# Fitting a nanobody to an archaeal DUF5680 protein

The surface this nanobody covers combines helical turns, a connecting loop and neighboring strands, with hydrophobic side chains set among charged ones. It belongs to an archaeal DUF5680 domain-containing protein. All structures and binding effects described here are predicted, not measured.

Target sequence: MTFKLGFDLGELTNFILRARKHGYVGGAEKLIKPQRPGFKEFQPYVKGDFEYVDSYAGYYYAPGQEVIRYKEAPVWNMSYNGGMLLRFHGDLEFSKKTYEFLKKALAEVKPERPFRGPERFTDGNFKYHDESEGDITNFKGTERIFFRGVEVYRQDYIGGLIIPKGYQGRYAHNK

Starting nanobody (VHH): QVQLQESGGGLVQAGGSLRLSCAASGNLSSIYTVGWYRQAPGKEREFVAAINKNGITEYADSVKGRFTISRDNAKNTVYLQMNSLKPEDTAVYYCASFASDYWGQGTQVTVSS

Modelled complex:
Amino acid sequence: MTFKLGFDLGELTNFILRARKHGYVGGAEKLIKPQRPGFKEFQPYVKGDFEYVDSYAGYYYAPGQEVIRYKEAPVWNMSYNGGMLLRFHGDLEFSKKTYEFLKKALAEVKPERPFRGPERFTDGNFKYHDESEGDITNFKGTERIFFRGVEVYRQDYIGGLIIPKGYQGRYAHNK
Amino acid sequence: QVQLQESGGGLVQAGGSLRLSCAASGNLSSIYTVGWYRQAPGKEREFVAAINKNGITEYADSVKGRFTISRDNAKNTVYLQMNSLKPEDTAVYYCASFASDYWGQGTQVTVSS
């Protein structure tokens, strides 16, 4: 099925990849005043007509949502929930190590699966696994981290295109 | 940095019991989670059991119901009580904190049939 969205899916994919590498690898995020009390929101990442915003709350479990806007209209989202497994809640030092590894894994994201990280990534005692179904228009998946063979982190995610009430069956041009 | 040292291994007949000790060189309460691992000849090191400072435990499926991990901060020691031992439990056993990359020499457990 092809949608006419004012942008093609290739453009969206490229923007997602840029936003993930900027947010997870760049490290120069600046907190802004959140619209929802108790959440953490970072300065939006903007390139051309696309805008990426990530908003979440918590640390050990940190549910949230990524939203992409095109020309100020929301067009894509991913909702996520999870984090460190329960037995590590309160273990700040190990959780920091795990999240540092997660950033490295997310920086290895590929165009074929642009949602979180690669299917597999290893650095030292850490292994990253990600499994997903669907494509950027409608997807879900689970990412997990193992340390010395023990699952220590698990996050479920789901997302896709945002289709407004006025949609009339338009199709996007692929490039 | 707090060091962990394994002891208590030995030779035991199948069905028998052993208790392994993981002694900390300093204050064990500064280590959030301690785990036991094992490595049999020709195999990769595998997880056995873990305990955090709040007493929350986890066990590999292969040892559930037979092994019990415990923690005594006053004695600076983590224990692994191994009951109903099987020949496939034969391995070098290691304890390590989750925050450290250090591995000790381990302690050999040999279970004869």

Numbering runs sequentially along each chain, without an antibody scheme. Each step mutates the template, meaning the best design so far, and is compared with it.

## CDR3 and CDR1 at the target's helix and loop

The first step is A99K in CDR3, where the alanine makes a backbone hydrogen bond to target Lys97. The variant comes out behind in the prediction and is dropped. It has no reliable pose, so repulsion between the two lysines is only a possible explanation.

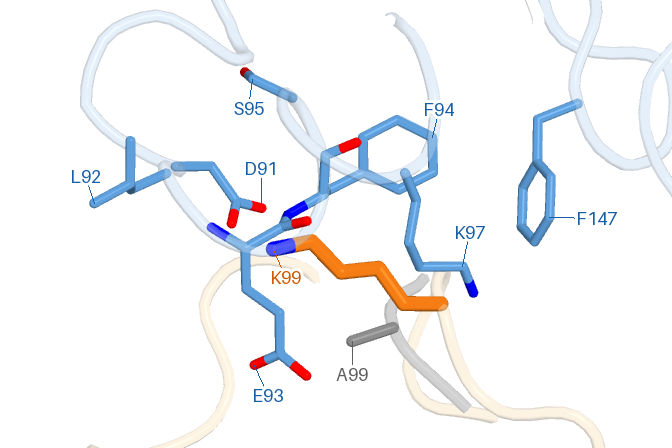
A99K is overlaid on the earlier pose near target Phe94 and Lys97, with the old side chain gray, the new one orange and target residues blue. Throughout, dashed lines are the polar contacts of just the one model drawn; the discussion ignores those that don't recur across predictions.

Next, Y32F is paired with S97G. In CDR1, Tyr32 rests against target Gly90 and Asp91 and hydrogen-bonds to the His89 backbone, while CDR3's Ser97 makes a backbone hydrogen bond to target Arg148. The calculation favors the pair, which becomes the template.

Phe32 keeps the packing without the hydrogen bond, and Gly97 only grazes Arg148. Binder Phe98 now reaches target Val152, and binder Ala99 trades its Lys97 bond for contact with target Phe94. Better hydrophobic packing may outweigh the lost bonds, though neither mutation can be credited separately.

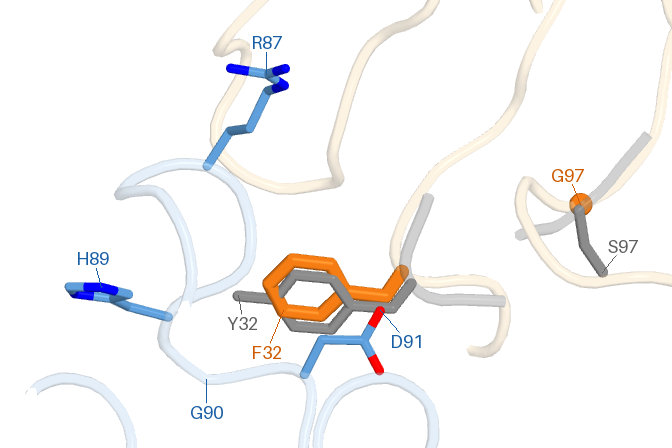
Y32F and S97G are shown with target His89, Gly90 and Asp91.

F32L, T33S and S100N then come together. Binder Phe32 lies on target Gly90 and Asp91, Thr33 brushes Asp91, and CDR3's Ser100 has a backbone hydrogen bond to target Arg148. This combination falls far behind in the prediction. No dependable pose emerges to show which mutation is responsible.

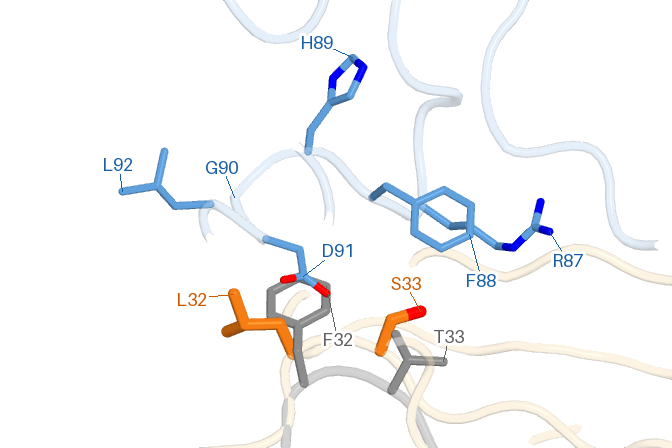
F32L and T33S appear beside target residues Arg87 through Leu92.

F32I alone replaces the same ring over target Gly90 and Asp91. It is strongly disfavored by the calculation, and the binder's placement is again uncertain. A flat ring probably lies against this loop better than a branched side chain, since glycine leaves the backbone exposed.

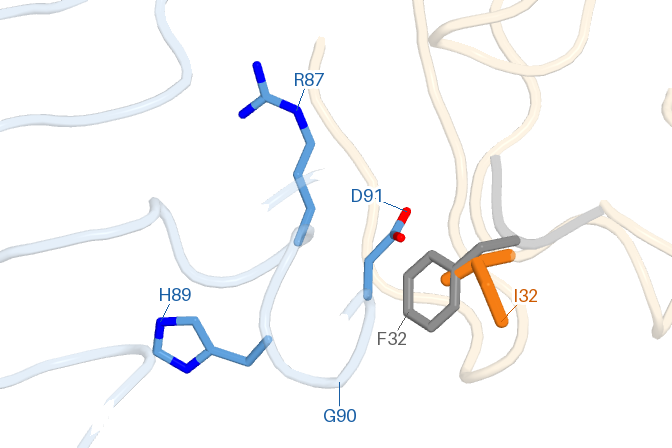
F32I is drawn with target His89, Gly90 and Asp91.

## CDR2 and CDR3 around the target's phenylalanines

The next step combines I56P and A99P. Ile56 in CDR2 touches target Arg87, and binder Ala99 touches target Phe94 and Phe147. The prediction puts this variant behind the template.

Pro56 has no lasting contact, Pro99 keeps only Phe94, and the binder shifts. It picks up contacts with target Arg87 and Val150, but loses the hydrogen bonds from its Asn52 and Ser100 and the contact between its Phe98 and target Val152. Proline restricts the backbone, so either mutation could be distorting a loop.

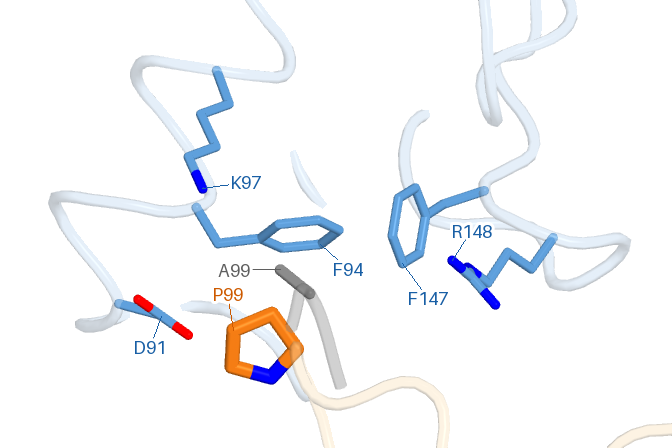
A99P is shown near target Phe94, Lys97 and Phe147.

E58Y comes with A99Q. Glu58 in CDR2 lies along target Arg87 and forms a salt bridge with it, while Ala99 meets target Phe94 and Phe147. Together they come out ahead in the prediction, and both are kept.

Tyr58 gives up the salt bridge but spans target Arg87 and Val150. Gln99 touches Phe94 and hydrogen-bonds to target Lys97. The gain could come from the wider packing, the new bond or both.

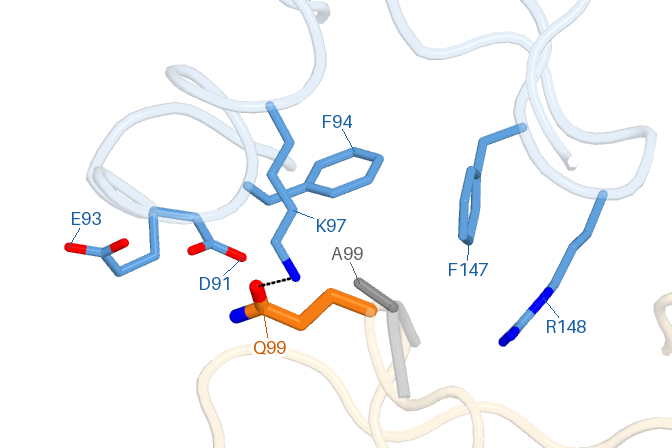
A99Q appears among target Glu93, Phe94, Lys97 and Phe147.

F98I changes the CDR3 residue that contacts target Phe88, Phe94, Phe147, Val150 and Val152. The calculation disfavors it, so Phe98 stays. Ile98 makes a backbone hydrogen bond to target Arg148 but retains only Phe88 and Phe147 from that cluster. Isoleucine is hydrophobic too, yet apparently lacks the ring's reach.

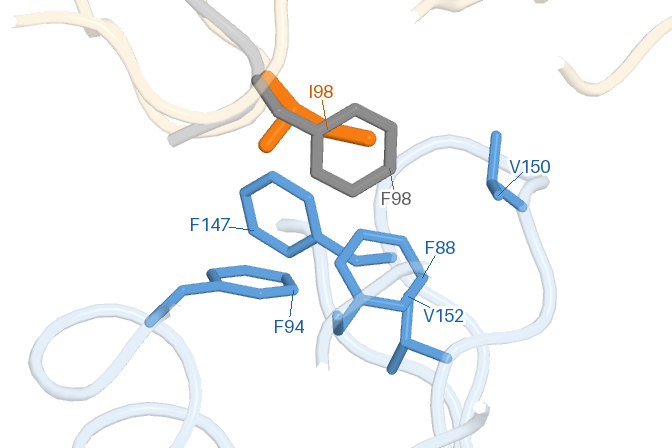
F98I is drawn with target Phe88, Phe94, Phe147, Val150 and Val152.

K53R, Y58F and D101A follow. In CDR2, Lys53 has no consistent partner and Tyr58 contacts target Arg87 and Val150. In CDR3, Asp101 forms a salt bridge with target Arg148. The set is favored by the calculation and becomes the template.

Arg53 still has no regular contact, Phe58 adds target Phe88, and Ala101 just skims Arg148. Removing the hydroxyl may let the ring settle closer, while exposed salt bridges often contribute little because water competes for the charges. The individual effects remain unresolved.

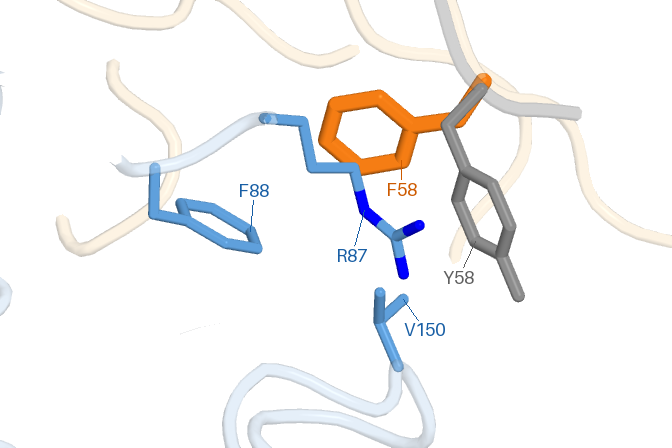
Y58F is shown beside target Arg87, Phe88 and Val150.

Q99W replaces a glutamine that now touches target Phe94 and Phe147 and hydrogen-bonds to Lys97. Tryptophan comes out ahead in the prediction and is carried forward.

Trp99 keeps both phenylalanine contacts, lies against target Glu93 and Lys97, and hydrogen-bonds to target Asp91. An indole seems well suited to this mixed surface: its broad face can cover rings and the carbon stems of charged residues, while its NH can donate a hydrogen bond.

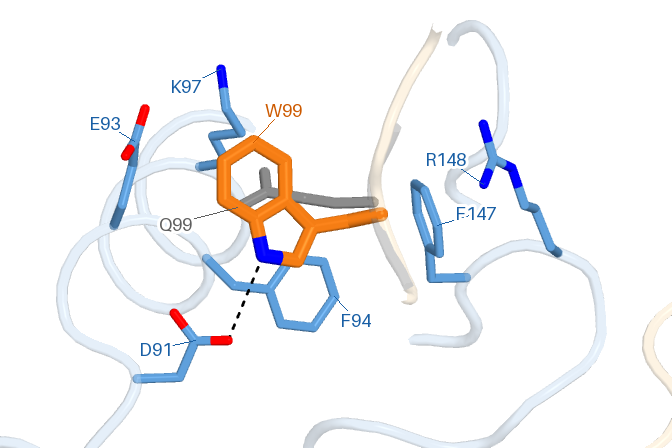
Q99W appears with target Asp91, Glu93, Phe94, Lys97 and Phe147.

F58E and W99S change two binder rings, Phe58 on target Arg87, Phe88 and Val150, and Trp99 on the patch around target Phe94. The calculation strongly disfavors the pair. Glu58 restores the Arg87 salt bridge but touches nothing else, and Ser99 makes only a backbone hydrogen bond to target Lys97. These polar contacts apparently cannot repay the lost packing.

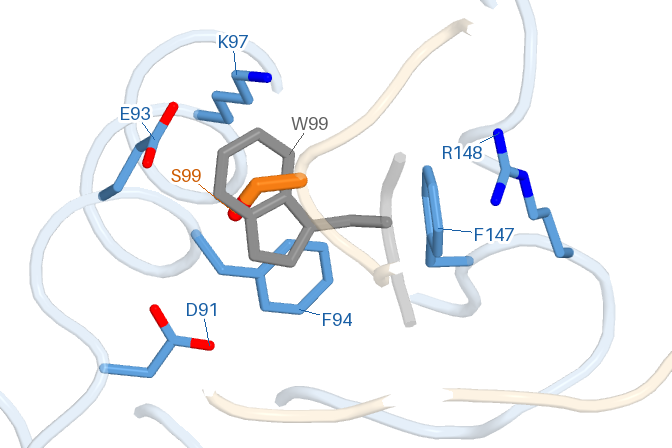
W99S is drawn near target Asp91, Phe94 and Lys97.

F58S alone replaces the ring that meets target Arg87, Phe88 and Val150. It lands far behind in the prediction. Ser58 reaches only Arg87, which suggests that covering the two hydrophobic residues is much of this position's value.

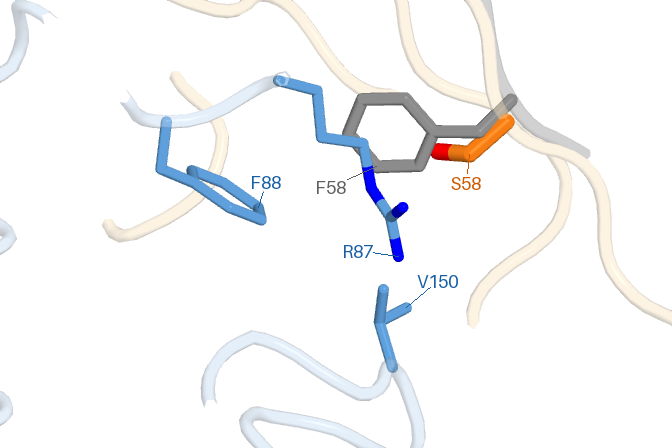
F58S appears alongside target Arg87, Phe88 and Val150.

F58Q and W99I again alter the rings facing target Phe88 and Phe94, respectively. The prediction places the variant far behind the template.

Gln58 touches and hydrogen-bonds to target Arg87 alone. Ile99 keeps target Phe94 and Phe147 but loses the charged neighbors, and framework Tyr37 leaves target Arg148. Reduced coverage is a likely cause, though the isoleucine's share is unknown.

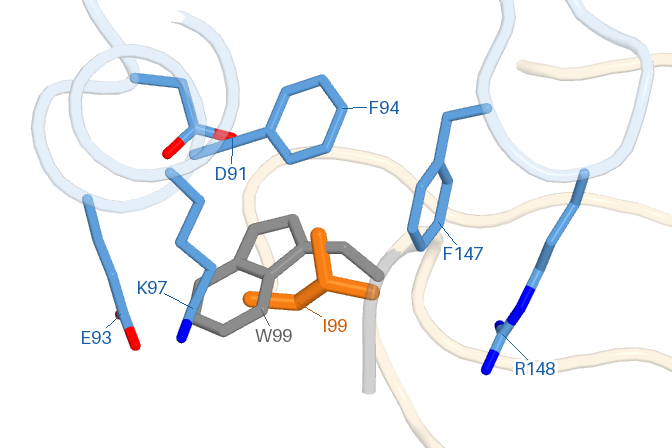
W99I is shown with target Asp91, Phe94, Lys97 and Phe147.

## The three CDRs and the target's loops

F32S changes the CDR1 ring, which in this template contacts target Phe88, Gly90 and Asp91. It is heavily disfavored by the calculation, and no trustworthy pose results. Serine is probably too small to cover the loop. Together with F32I, this points to a preference for an aromatic face.

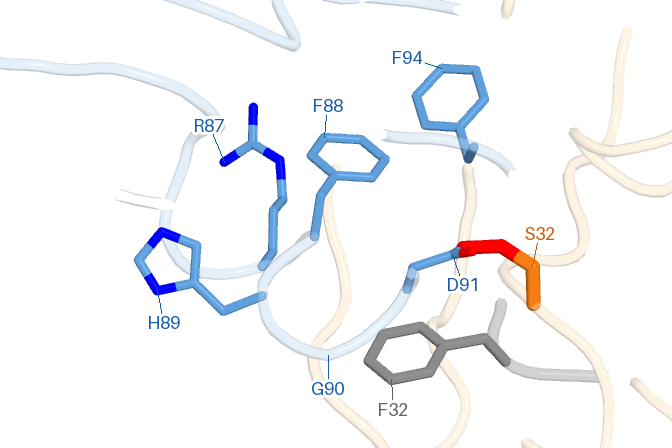
F32S is drawn beside target Phe88, Gly90 and Asp91.

N52T is combined with S100E. Asn52 in CDR2 hydrogen-bonds to the backbone of target Arg87, and binder Ser100 makes its backbone bond to target Arg148. This pair comes out behind in the prediction.

Thr52 touches Arg87 without the hydrogen bond, whereas Glu100 preserves the backbone interaction. The lost bond is a plausible cause, but a cost from the added charge cannot be excluded.

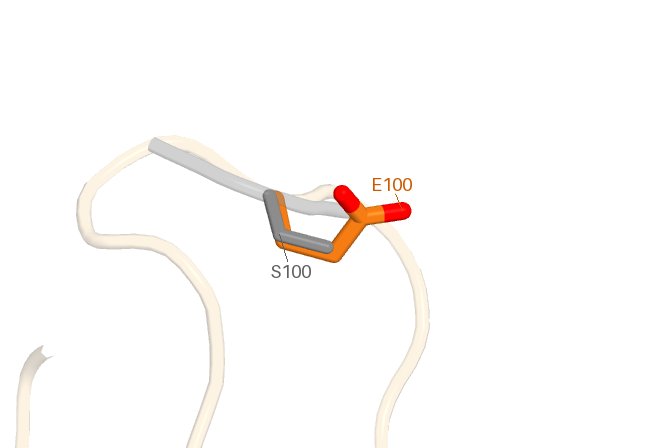
S100E is shown with no target residue close enough to draw.

T33S, F98S and S100Y are applied together. Binder Thr33 lightly touches target Arg87, Phe98 covers the target's phenylalanine and valine cluster, and both Phe98 and Ser100 make backbone bonds to target Arg148. The calculation disfavors this set by a wide margin. Losing the Phe98 ring is a reasonable suspect given F98I, but without a reliable pose the cause stays open.

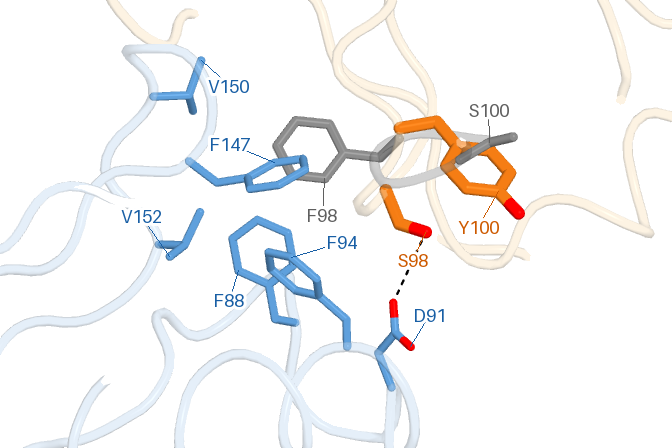
F98S and S100Y appear with target Phe88, Phe94, Phe147, Val150 and Val152.

## The whole interface

The best design is the template established by Q99W, which comes out far ahead of the starting nanobody in the prediction and has a confidently modelled interface. Relative to the start, it carries Y32F, K53R, E58F, S97G, A99W and D101A.

Final sequence: QVQLQESGGGLVQAGGSLRLSCAASGNLSSIFTVGWYRQAPGKEREFVAAINRNGITFYADSVKGRFTISRDNAKNTVYLQMNSLKPEDTAVYYCAGFWSAYWGQGTQVTVSS

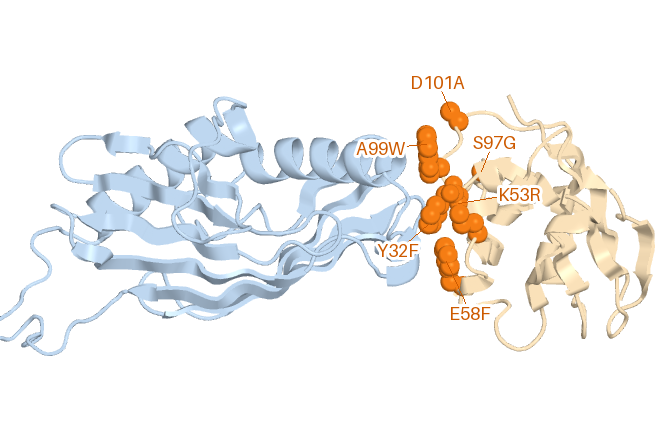
The final complex has the target in pale blue and the binder in pale orange, with side chains that differ from the start as orange spheres.

Against this target, the predictions favor aromatic side chains at four binder positions. Phe32 lies over the target's Gly90 loop, Phe58 spans target Arg87, Phe88 and Val150, Phe98 covers the hydrophobic cluster, and Trp99 joins packing around target Phe94 with a hydrogen bond to Asp91. Binder Asn52 and Ser100 add hydrogen bonds involving backbone atoms. From the framework, Tyr37 and Trp103 rest against target Arg148, and Phe47 against target Val150.

The calculations argue against replacing the rings at 32, 58 and 98 with smaller side chains, even hydrophobic isoleucine at 32 or 98. They also disfavor lysine at 99 and paired prolines at 56 and 99. Salt bridges to the target's arginines appear dispensable, so the modelled priority is broad, well-fitted aromatic coverage.